# Side-chain recognition between a minibinder and a DsbA family oxidoreductase

The target was a DsbA family oxidoreductase from Pseudonocardia.

Target sequence: MTTSTPHRTDARLRIDLWSDVVCPWCYLGAARLRKAIDGSPRADSIDLVLHAYELDPTAPARARPNLEYLTAKFGVPAAQVEEMEAGMAARAAAEGLPYTAHRPHAATFDIHRLLAHAAQTGAAEPLMTVLQRELFSGGRDVFDHAVLADLAAEVGLDRGAAAEVLAGTAHTGDVRADIADAQRIGVRGVPFAVLAGRLGVSGASEVDGYAHAIERAWEIVDEG

Starting binder, 89 residues: MKEKKRLIKQIKRMLKKLEKYLENEDYDAFSQNDYFAFYEDFYPYIESNSVPIFEINLSKDNSSEVEKEQIAYMRDALRKLLAELEAEQ

Predicted complex (target, then binder):
Amino acid sequence: MTTSTPHRTDARLRIDLWSDVVCPWCYLGAARLRKAIDGSPRADSIDLVLHAYELDPTAPARARPNLEYLTAKFGVPAAQVEEMEAGMAARAAAEGLPYTAHRPHAATFDIHRLLAHAAQTGAAEPLMTVLQRELFSGGRDVFDHAVLADLAAEVGLDRGAAAEVLAGTAHTGDVRADIADAQRIGVRGVPFAVLAGRLGVSGASEVDGYAHAIERAWEIVDEG
Amino acid sequence: MKEKKRLIKQIKRMLKKLEKYLENEDYDAFSQNDYFAFYEDFYPYIESNSVPIFEINLSKDNSSEVEKEQIAYMRDALRKLLAELEAEQ
């Protein structure tokens, strides 16, 4: 009798991604990582798991114009903030992604609670994608709970259940656990990806960089 | 130009914090706001597809090792940027 050796087509690669909806590099990084995953020969065997991170845990709950927020946060001239935002807009445009400096900024804890709810049905990445697109295109105010519930419905979630999550405290523990895990593993900023539980990528890589990381991660998975 | 000189000054200030962390083991020298400032203020000027891939073990406490690698990456990236800017003077 021969023992069955795991076949490479049966193996799965897990990618754990810490990110925050307000982070411009998370926006670019998520798009680049998705392109790298989709370009992989084994794309269908890759699981992307989103984890909560708060880029600014002290951000106020009430949304403010992003340029006012950044100017106050960094204590720099508004022109410098505008220049930095123009640079990010140019990077996003080169990748076909909408990007405006004129967007809201607020605390993201409730958004992460809704993403944890979405994760239960595999809708976390679709929800994050539409949230980032709405935010960075200057569309609907993603910090408004009614807008959040609408966006949840657009990715297939029950709107009433999403509204109940937002009105209550559901998933508070899940979000806090993700943030605590980030501290334990040494995450100091986002995006931060861990591939196969063994390879870390800190910051937003280019598509080819993520593709290379995926190839190395498969070597780990395939060797057992 | 004034803006290039200001950027050089900001880079040197950030490098001092990164070096205190790494060389003096002053682990409070580099804060979350400094990490955010790195990606907002300097990362747009850094040309690299090769964000480092480093070893981690998700089931263990890696905070010291992973944090040191992140800080070392930032230091090296800023040293390279500084050298490029100063060569243009």
């Amino acid at each position: 009798m021969t023992t069955s050796t795991p076949h490479r087509t049966d193996a799965r690669l897990r990618i754990d991604l810490w990110s925050d909806v307000v982070c411009p590099w998370c926006y670019l990084g998520a798009a680049r990582l998705r392109k790298a995953i989709d370009g992989s020969p084994r794309a269908d065997s890759i699981d992307l798991v989103l984890h909560a991170y708060e880029l600014d845990p002290t951000a106020p709950a009430r949304a403010r114009p992003n340029l006012e927020y950044l100017t106050a946060k960094f204590g720099v001239p508004a022109a410098q903030v505008e220049e930095m935002e123009a640079g990010m807009a140019a990077r996003a445009a080169a990748e076909g992604l909408p990007y405006t400096a004129h967007r809201p900024h607020a605390a993201t804890f409730d958004i992460h609670r809704l993403l944890a709810h979405a994760a239960q049905t595999g809708a976390a990445e679709p929800l994050m994608t539409v949230l980032q697109r709405e935010l960075f295109s200057g569309g609907r105010d993603v910090f408004d709970h009614a807008v959040l519930a609408d966006l949840a419905a657009e990715v297939g979630l029950d709107r009433g259940a999403a509204a109940e999550v937002l009105a209550g405290t559901a998933h508070t523990g899940d979000v806090r656990a993700d943030i605590a895990d980030a501290q334990r593993i040494g995450v100091r900023g986002v995006p931060f990806a861990v591939l196969a539980g063994r390879l870390g990528v800190s910051g937003a890589s280019e598509v080819d960089g993520y593709a290379h990381a995926i190839e190395r991660a498969w070597e780990i998975v395939d060797e057992g | 130009m004034k803006e290039k000189k200001r950027l050089i000054k900001q880079i040197k200030r950030m490098l001092k914090k990164l070096e205190k962390y790494l060389e003096n083991e002053d682990y409070d020298a580099f804060s979350q706001n400094d990490y955010f400032a790195f990606y907002e203020d300097f990362y747009p000027y850094i040309e690299s597809n090769s964000v480092p891939i480093f070893e981690i073990n998700l089931s263990k406490d890696n905070s010291s090792e992973v944090e040191k690698e992140q800080i070392a990456y930032m230091r090296d990236a800023l040293r390279k940027l500084l050298a490029e800017l100063e060569a243009e003077q």

All structures and binding outcomes described here were computed, and none was measured.

## The binder's strand, loop and third helix

Phenylalanine in place of Leu58, with arginine in place of Lys60, was predicted to weaken binding relative to the starting design, the first baseline. In the binder's loop, Leu58 had nestled among the target's Asp16, Trp18, Ile185, Val194 and Gly197, and both loop residues had hydrogen-bonded through their backbones to its Arg184. The mutant could not be placed reliably. A rigid ring may have crowded the leucine's site, though the swaps were not separated.

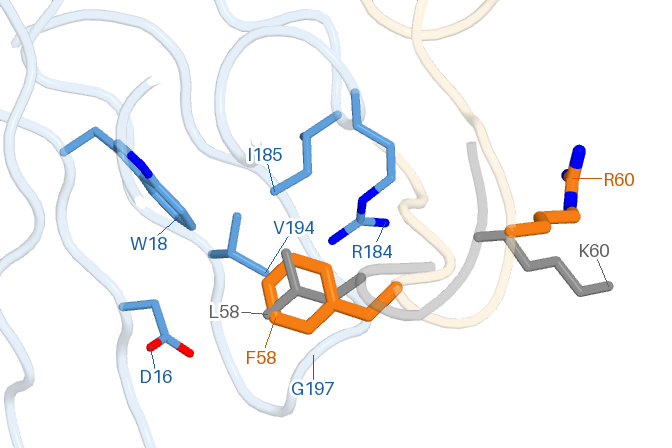
Phenylalanine and arginine in place of Leu58 and Lys60 near the target's Trp18, Arg184, Ile185 and Val194, with old side chains gray, new ones orange and target residues blue. Here and below, any dashes link polar atoms that lie close in one sampled model; the text counts only contacts that most of the models share.

When tyrosine was introduced in place of Ile53 and phenylalanine in place of Gln70, the predicted verdict was impairment. Ile53, on the binder's strand, had rested against the target's Leu199, His212 and Ala213. Gln70, in the third helix, had touched the target's Ser202 and hydrogen-bonded to its Gly186 backbone, a bond that phenylalanine's side chain cannot make. No dependable pose emerged, and either swap could have been responsible.

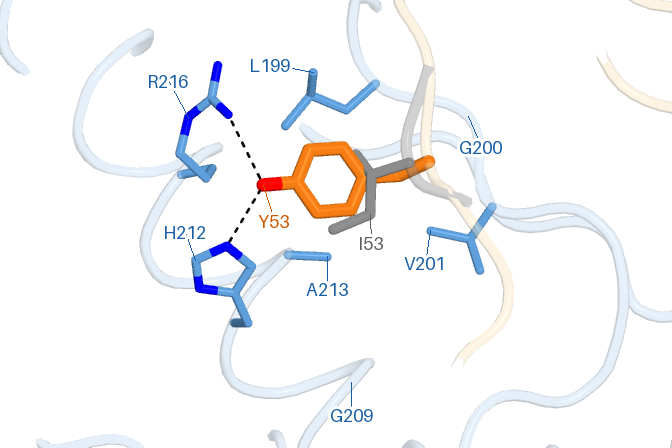
Tyrosine in place of Ile53, beside the target's Leu199, His212 and Ala213.

The predicted affinity with aspartate in place of Ser59 was essentially unaltered. This loop serine had only grazed the target's Arg184, and the aspartate found no lasting partner, although the binder's Gln70 lost its bond to the target's Gly186. A nearby opposite charge evidently did not guarantee a salt bridge.

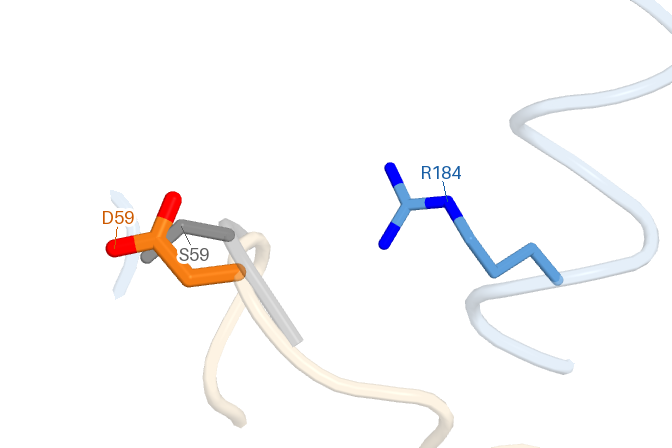
Aspartate in place of Ser59, near the target's Arg184.

Glutamate in place of Asn62 appeared neutral in the model. This third-helix position kept its backbone hydrogen bond to the target's Arg184 and lost its packing on Ile185, while the binder's Gln70 gained contact with the target's Phe192. The backbone bond, which needs no particular side chain, was probably what mattered. Neither acidic swap was kept.

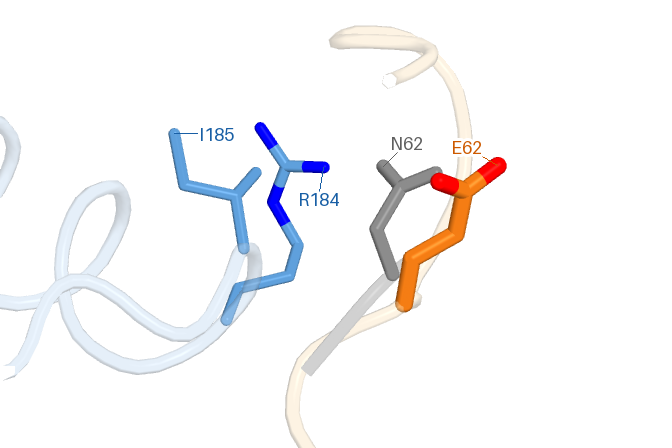
Glutamate in place of Asn62, beside the target's Arg184 and Ile185.

Lysine in place of Gln32, with aspartate in place of Ile56, made for a far worse predicted binder. Gln32, in the second helix, had only brushed the target's Tyr53, Leu55 and Arg188. The loop residue Ile56 had lain against the target's Ile185, Phe192, Val194, Arg198 and Leu199, pairing backbones with Arg198. The mutant had no credible pose. Burying a carboxylate on this largely nonpolar patch was the likelier cost, though lysine near the target's Arg188 may have added repulsion.

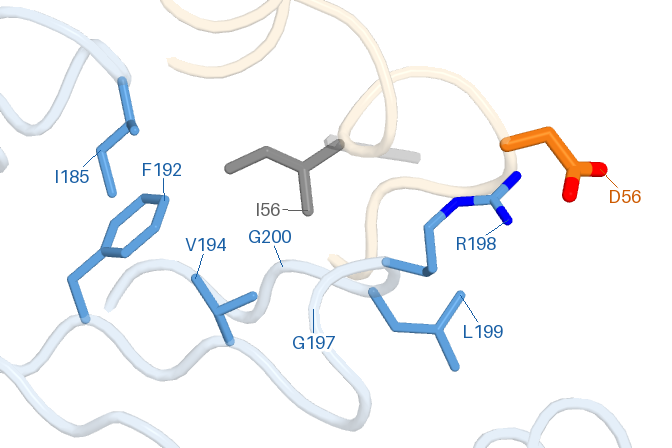
Aspartate in place of Ile56, laid onto the earlier design's pose, among the target's Ile185, Phe192, Val194 and Leu199.

## The first two helices and the strand

Leucine in place of Glu3, with valine in place of Ile53, was predicted to strengthen binding. In the binder's first helix, Glu3 had sat near the like charge of the target's Glu83, whereas leucine packed against that residue. The smaller valine kept contact with the target's Leu199 and exchanged His212 and Ala213 for Val201. Relieved repulsion, a better strand fit or both could have helped. This mutant became the baseline.

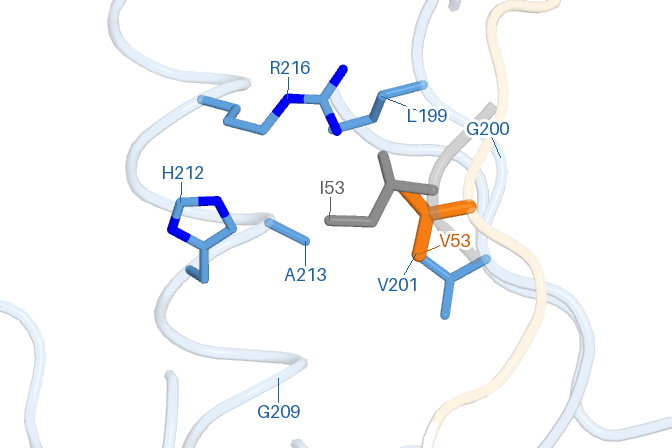
Valine in place of Ile53, with the target's Leu199, Val201, His212 and Ala213.

With tyrosine introduced in place of Gln32 and leucine in place of Phe36, the computed verdict was severe impairment. In the baseline, Gln32 had hydrogen-bonded to the target's Tyr53 and Arg188, while Phe36, a helical turn away, had lain against its Leu55, Tyr69, Lys73 and Phe74. The model found no convincing pose. Losing the amide, the broad aromatic face or both may have undermined the second helix's fit.

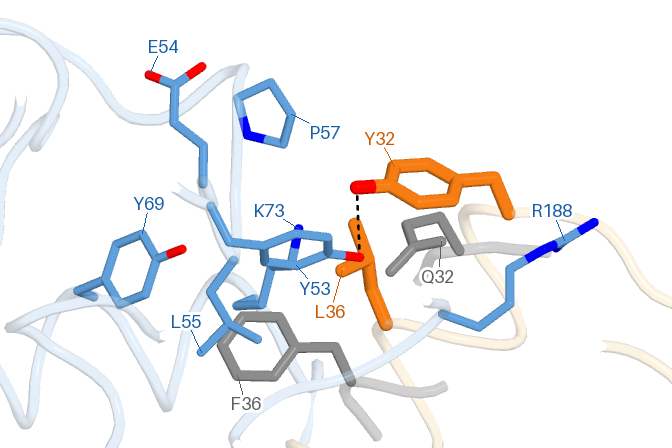
Tyrosine and leucine in place of Gln32 and Phe36, near the target's Tyr53, Leu55, Tyr69, Lys73 and Arg188.

The predicted affinity with glutamate in place of Asp41 and phenylalanine in place of Val53 was badly compromised. Asp41, in the second helix, had scarcely reached the target's Met84, whereas Val53 had fitted against its Leu199 and Val201. The mutant's placement was uncertain. Both mutants with a ring at binder position 53 had now fared worse, suggesting limited room there, although each carried a second swap.

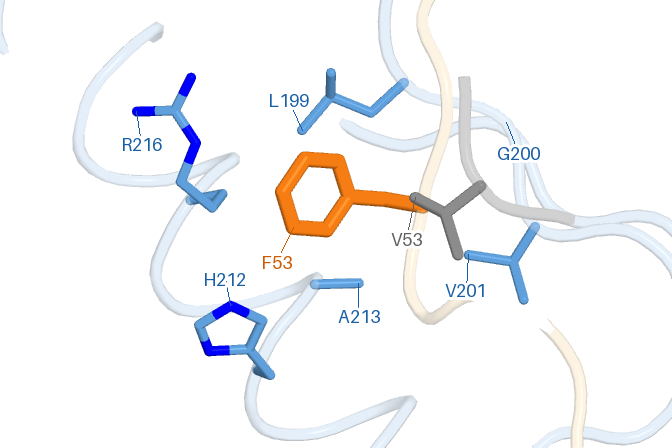
Phenylalanine in place of Val53, beside the target's Leu199 and Val201.

## The second helix and its approach

Phenylalanine in place of Glu40 appeared to boost binding greatly in the model. The glutamate had touched the target's Leu70 while lying near the like charge of Glu85. The ring instead settled against the target's Phe74, Val81 and Met84, and the binder's Gln32 traded a backbone partner on the target, Arg188, for Glu54 and Leu55. This single swap probably both removed repulsion and covered a hydrophobic surface poorly suited to a charge. It was carried into the new baseline.

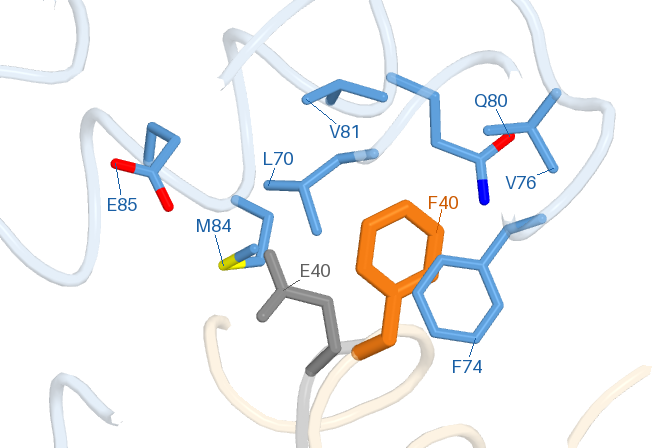
Phenylalanine in place of Glu40, among the target's Leu70, Phe74, Val81, Met84 and Glu85.

Threonine in place of Ser31 made for a worse binder in the prediction. The loop serine had held no persistent contact, and threonine merely skimmed the target's Arg188. Next door, the binder's Gln32 returned to the Arg188 backbone and lost its bonds to the target's Glu54 and Leu55. The branched side chain may have nudged the start of the helix out of position.

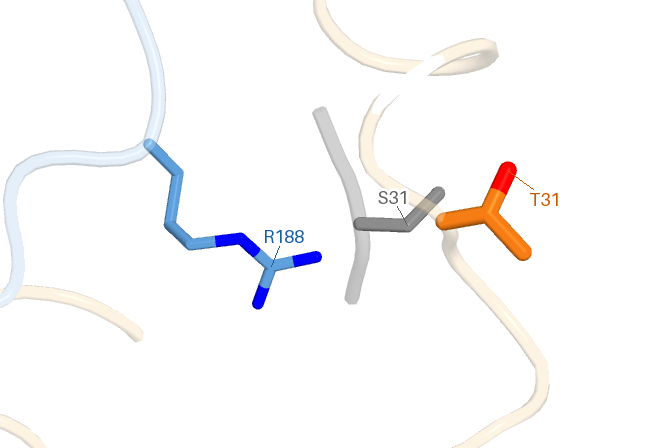
Threonine in place of Ser31, near the target's Arg188.

Tyrosine in place of Phe36, with methionine in place of Tyr43, was predicted to weaken binding. The new tyrosine kept the target's Leu55 and Phe74 as neighbours but exchanged Lys73 for Tyr69. Methionine touched the target's Trp25, as Tyr43 had, and the binder's Phe54 lost its packing on the target's Gly200. These modest changes did not clearly explain the decline.

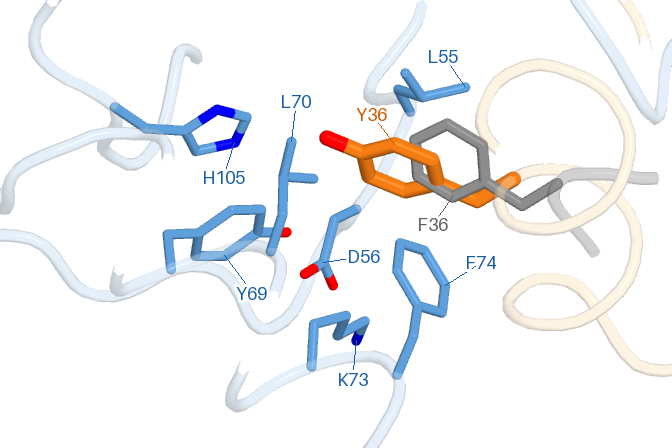
Tyrosine in place of Phe36, with the target's Leu55, Tyr69, Lys73 and Phe74.

## Where strand and second helix meet the target

When leucine was introduced in place of Asp41 and aspartate in place of Phe54, the predicted verdict was a large improvement. Leu41 made only glancing contact with the target's Val76, Gln80 and Met84, much as Asp41 had with Gln80. On the strand, Phe54 had packed on the target's Phe192, Gly200 and Ser202 and paired backbones with Gly200; aspartate gave all this up for a salt bridge to Arg216. The binder's Tyr43 also gained packing on the target's Met84 and Gly87 and a hydrogen bond to the Met84 backbone. The ion pair and this reseating may both have contributed, but neither swap was tested alone. Both entered the baseline.

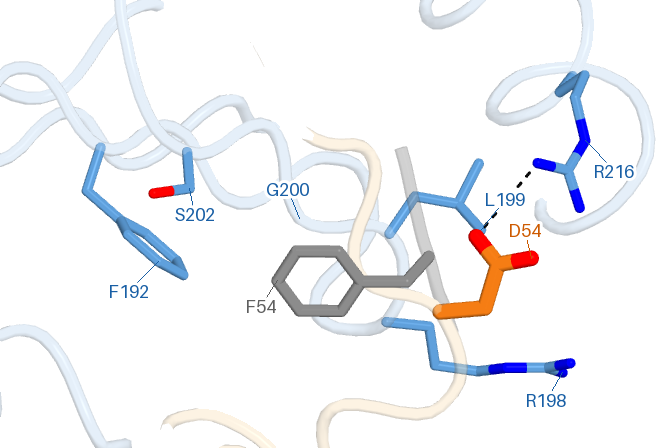
Aspartate in place of Phe54, with the target's Phe192, Gly200, Ser202 and Arg216.

The computed affinity with valine in place of Ser50 and alanine in place of Val51 was severely compromised. On the strand, Ser50 had fitted against the target's Gly203 and Ser205, and Val51 had paired backbones with its Ser202. Both replacements made only faint contact, and the binder's Tyr43 lost its hold on the target's Met84. Alanine favors strands less than valine does, which may have loosened the pairing.

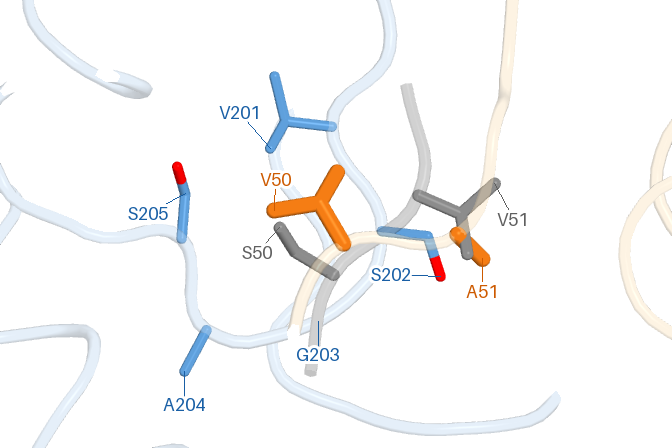
Valine and alanine in place of Ser50 and Val51, along the target's Ser202, Gly203 and Ser205.

Valine in place of Ser50, on its own, appeared to compromise binding in the model. It kept contact with the target's Ser205 but not Gly203, and the binder's Asn49 lost its backbone bond to the target's Ala204. A branched side chain probably fitted this close approach poorly. The decline was smaller than the double mutant's, suggesting that alanine at position 51 had added its own cost.

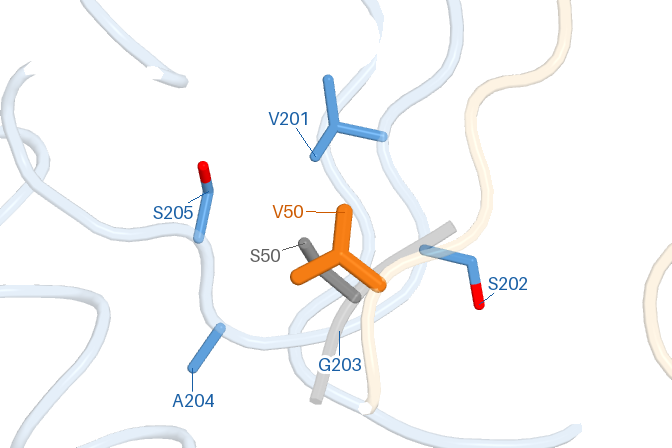
Valine in place of Ser50, beside the target's Gly203, Ala204 and Ser205.

Leucine in place of Asp28, with tyrosine in place of Phe36, made for a worse predicted binder. Asp28, in a loop, had lacked a stable partner, and leucine hardly reached the target's Arg188. Tyr36 added the target's Tyr69 and Lys73 to the ring's contacts with Leu55 and Phe74, but the binder's Tyr43 slipped from the target's Met84 and Gly87 toward Ala204. Both mutants carrying Tyr36 fared worse, hinting that its hydroxyl was unwelcome, though it was never tested alone.

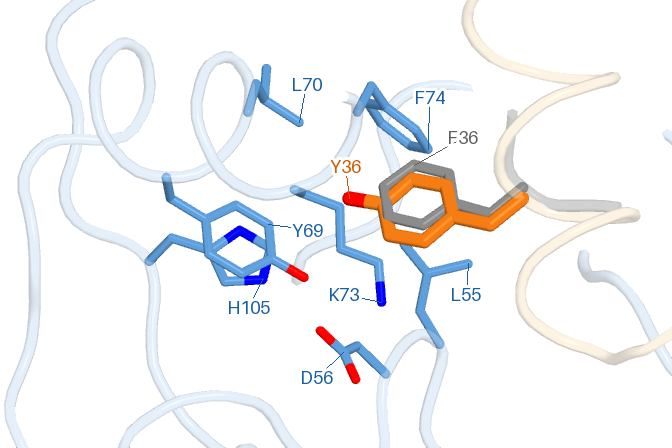
Tyrosine in place of Phe36, among the target's Leu55, Tyr69, Lys73 and Phe74.

## The interface as a whole

The best design carried Leu3, Phe40, Leu41, Val53 and Asp54. It was predicted to bind far better than the starting design, with a confidently modelled interface.

Final binder: MKLKKRLIKQIKRMLKKLEKYLENEDYDAFSQNDYFAFYFLFYPYIESNSVPVDEINLSKDNSSEVEKEQIAYMRDALRKLLAELEAEQ

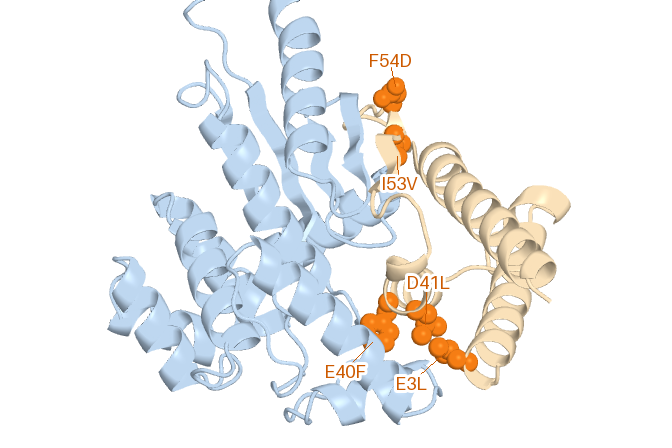
The final complex, with the target pale blue, the binder pale orange and side chains that differ from the start as orange spheres.

The predictions favored a second helix presenting aromatic rings: Phe36 against the target's Leu55 and Phe74, Tyr43 against its Trp25, Met84 and Met88, and, best supported, Phe40 against its Leu70, Phe74, Val81 and Met84. At the start of that helix, they favored the binder's Ser31 and a hydrogen-bonding Gln32.

Along the strand, they favored a small Ser50, valines at 51 and 53 pairing backbones with the target's Ser202 and Gly200, and an acid at 54 facing its Arg216. In the following loop, aliphatic Ile56 and Leu58 covered the target's patch around Ile185, Phe192 and Val194, while the binder's Gln70 supplied hydrogen bonds from the third helix.

The predictions disfavored acids facing the target's Glu83 and Glu85, charge at binder position 56, rings at 53 and 58, and replacement of Phe36, although most of these lessons came from paired swaps. Single swaps argued against branching at positions 31 and 50 and showed no predicted benefit from acids at 59 or 62.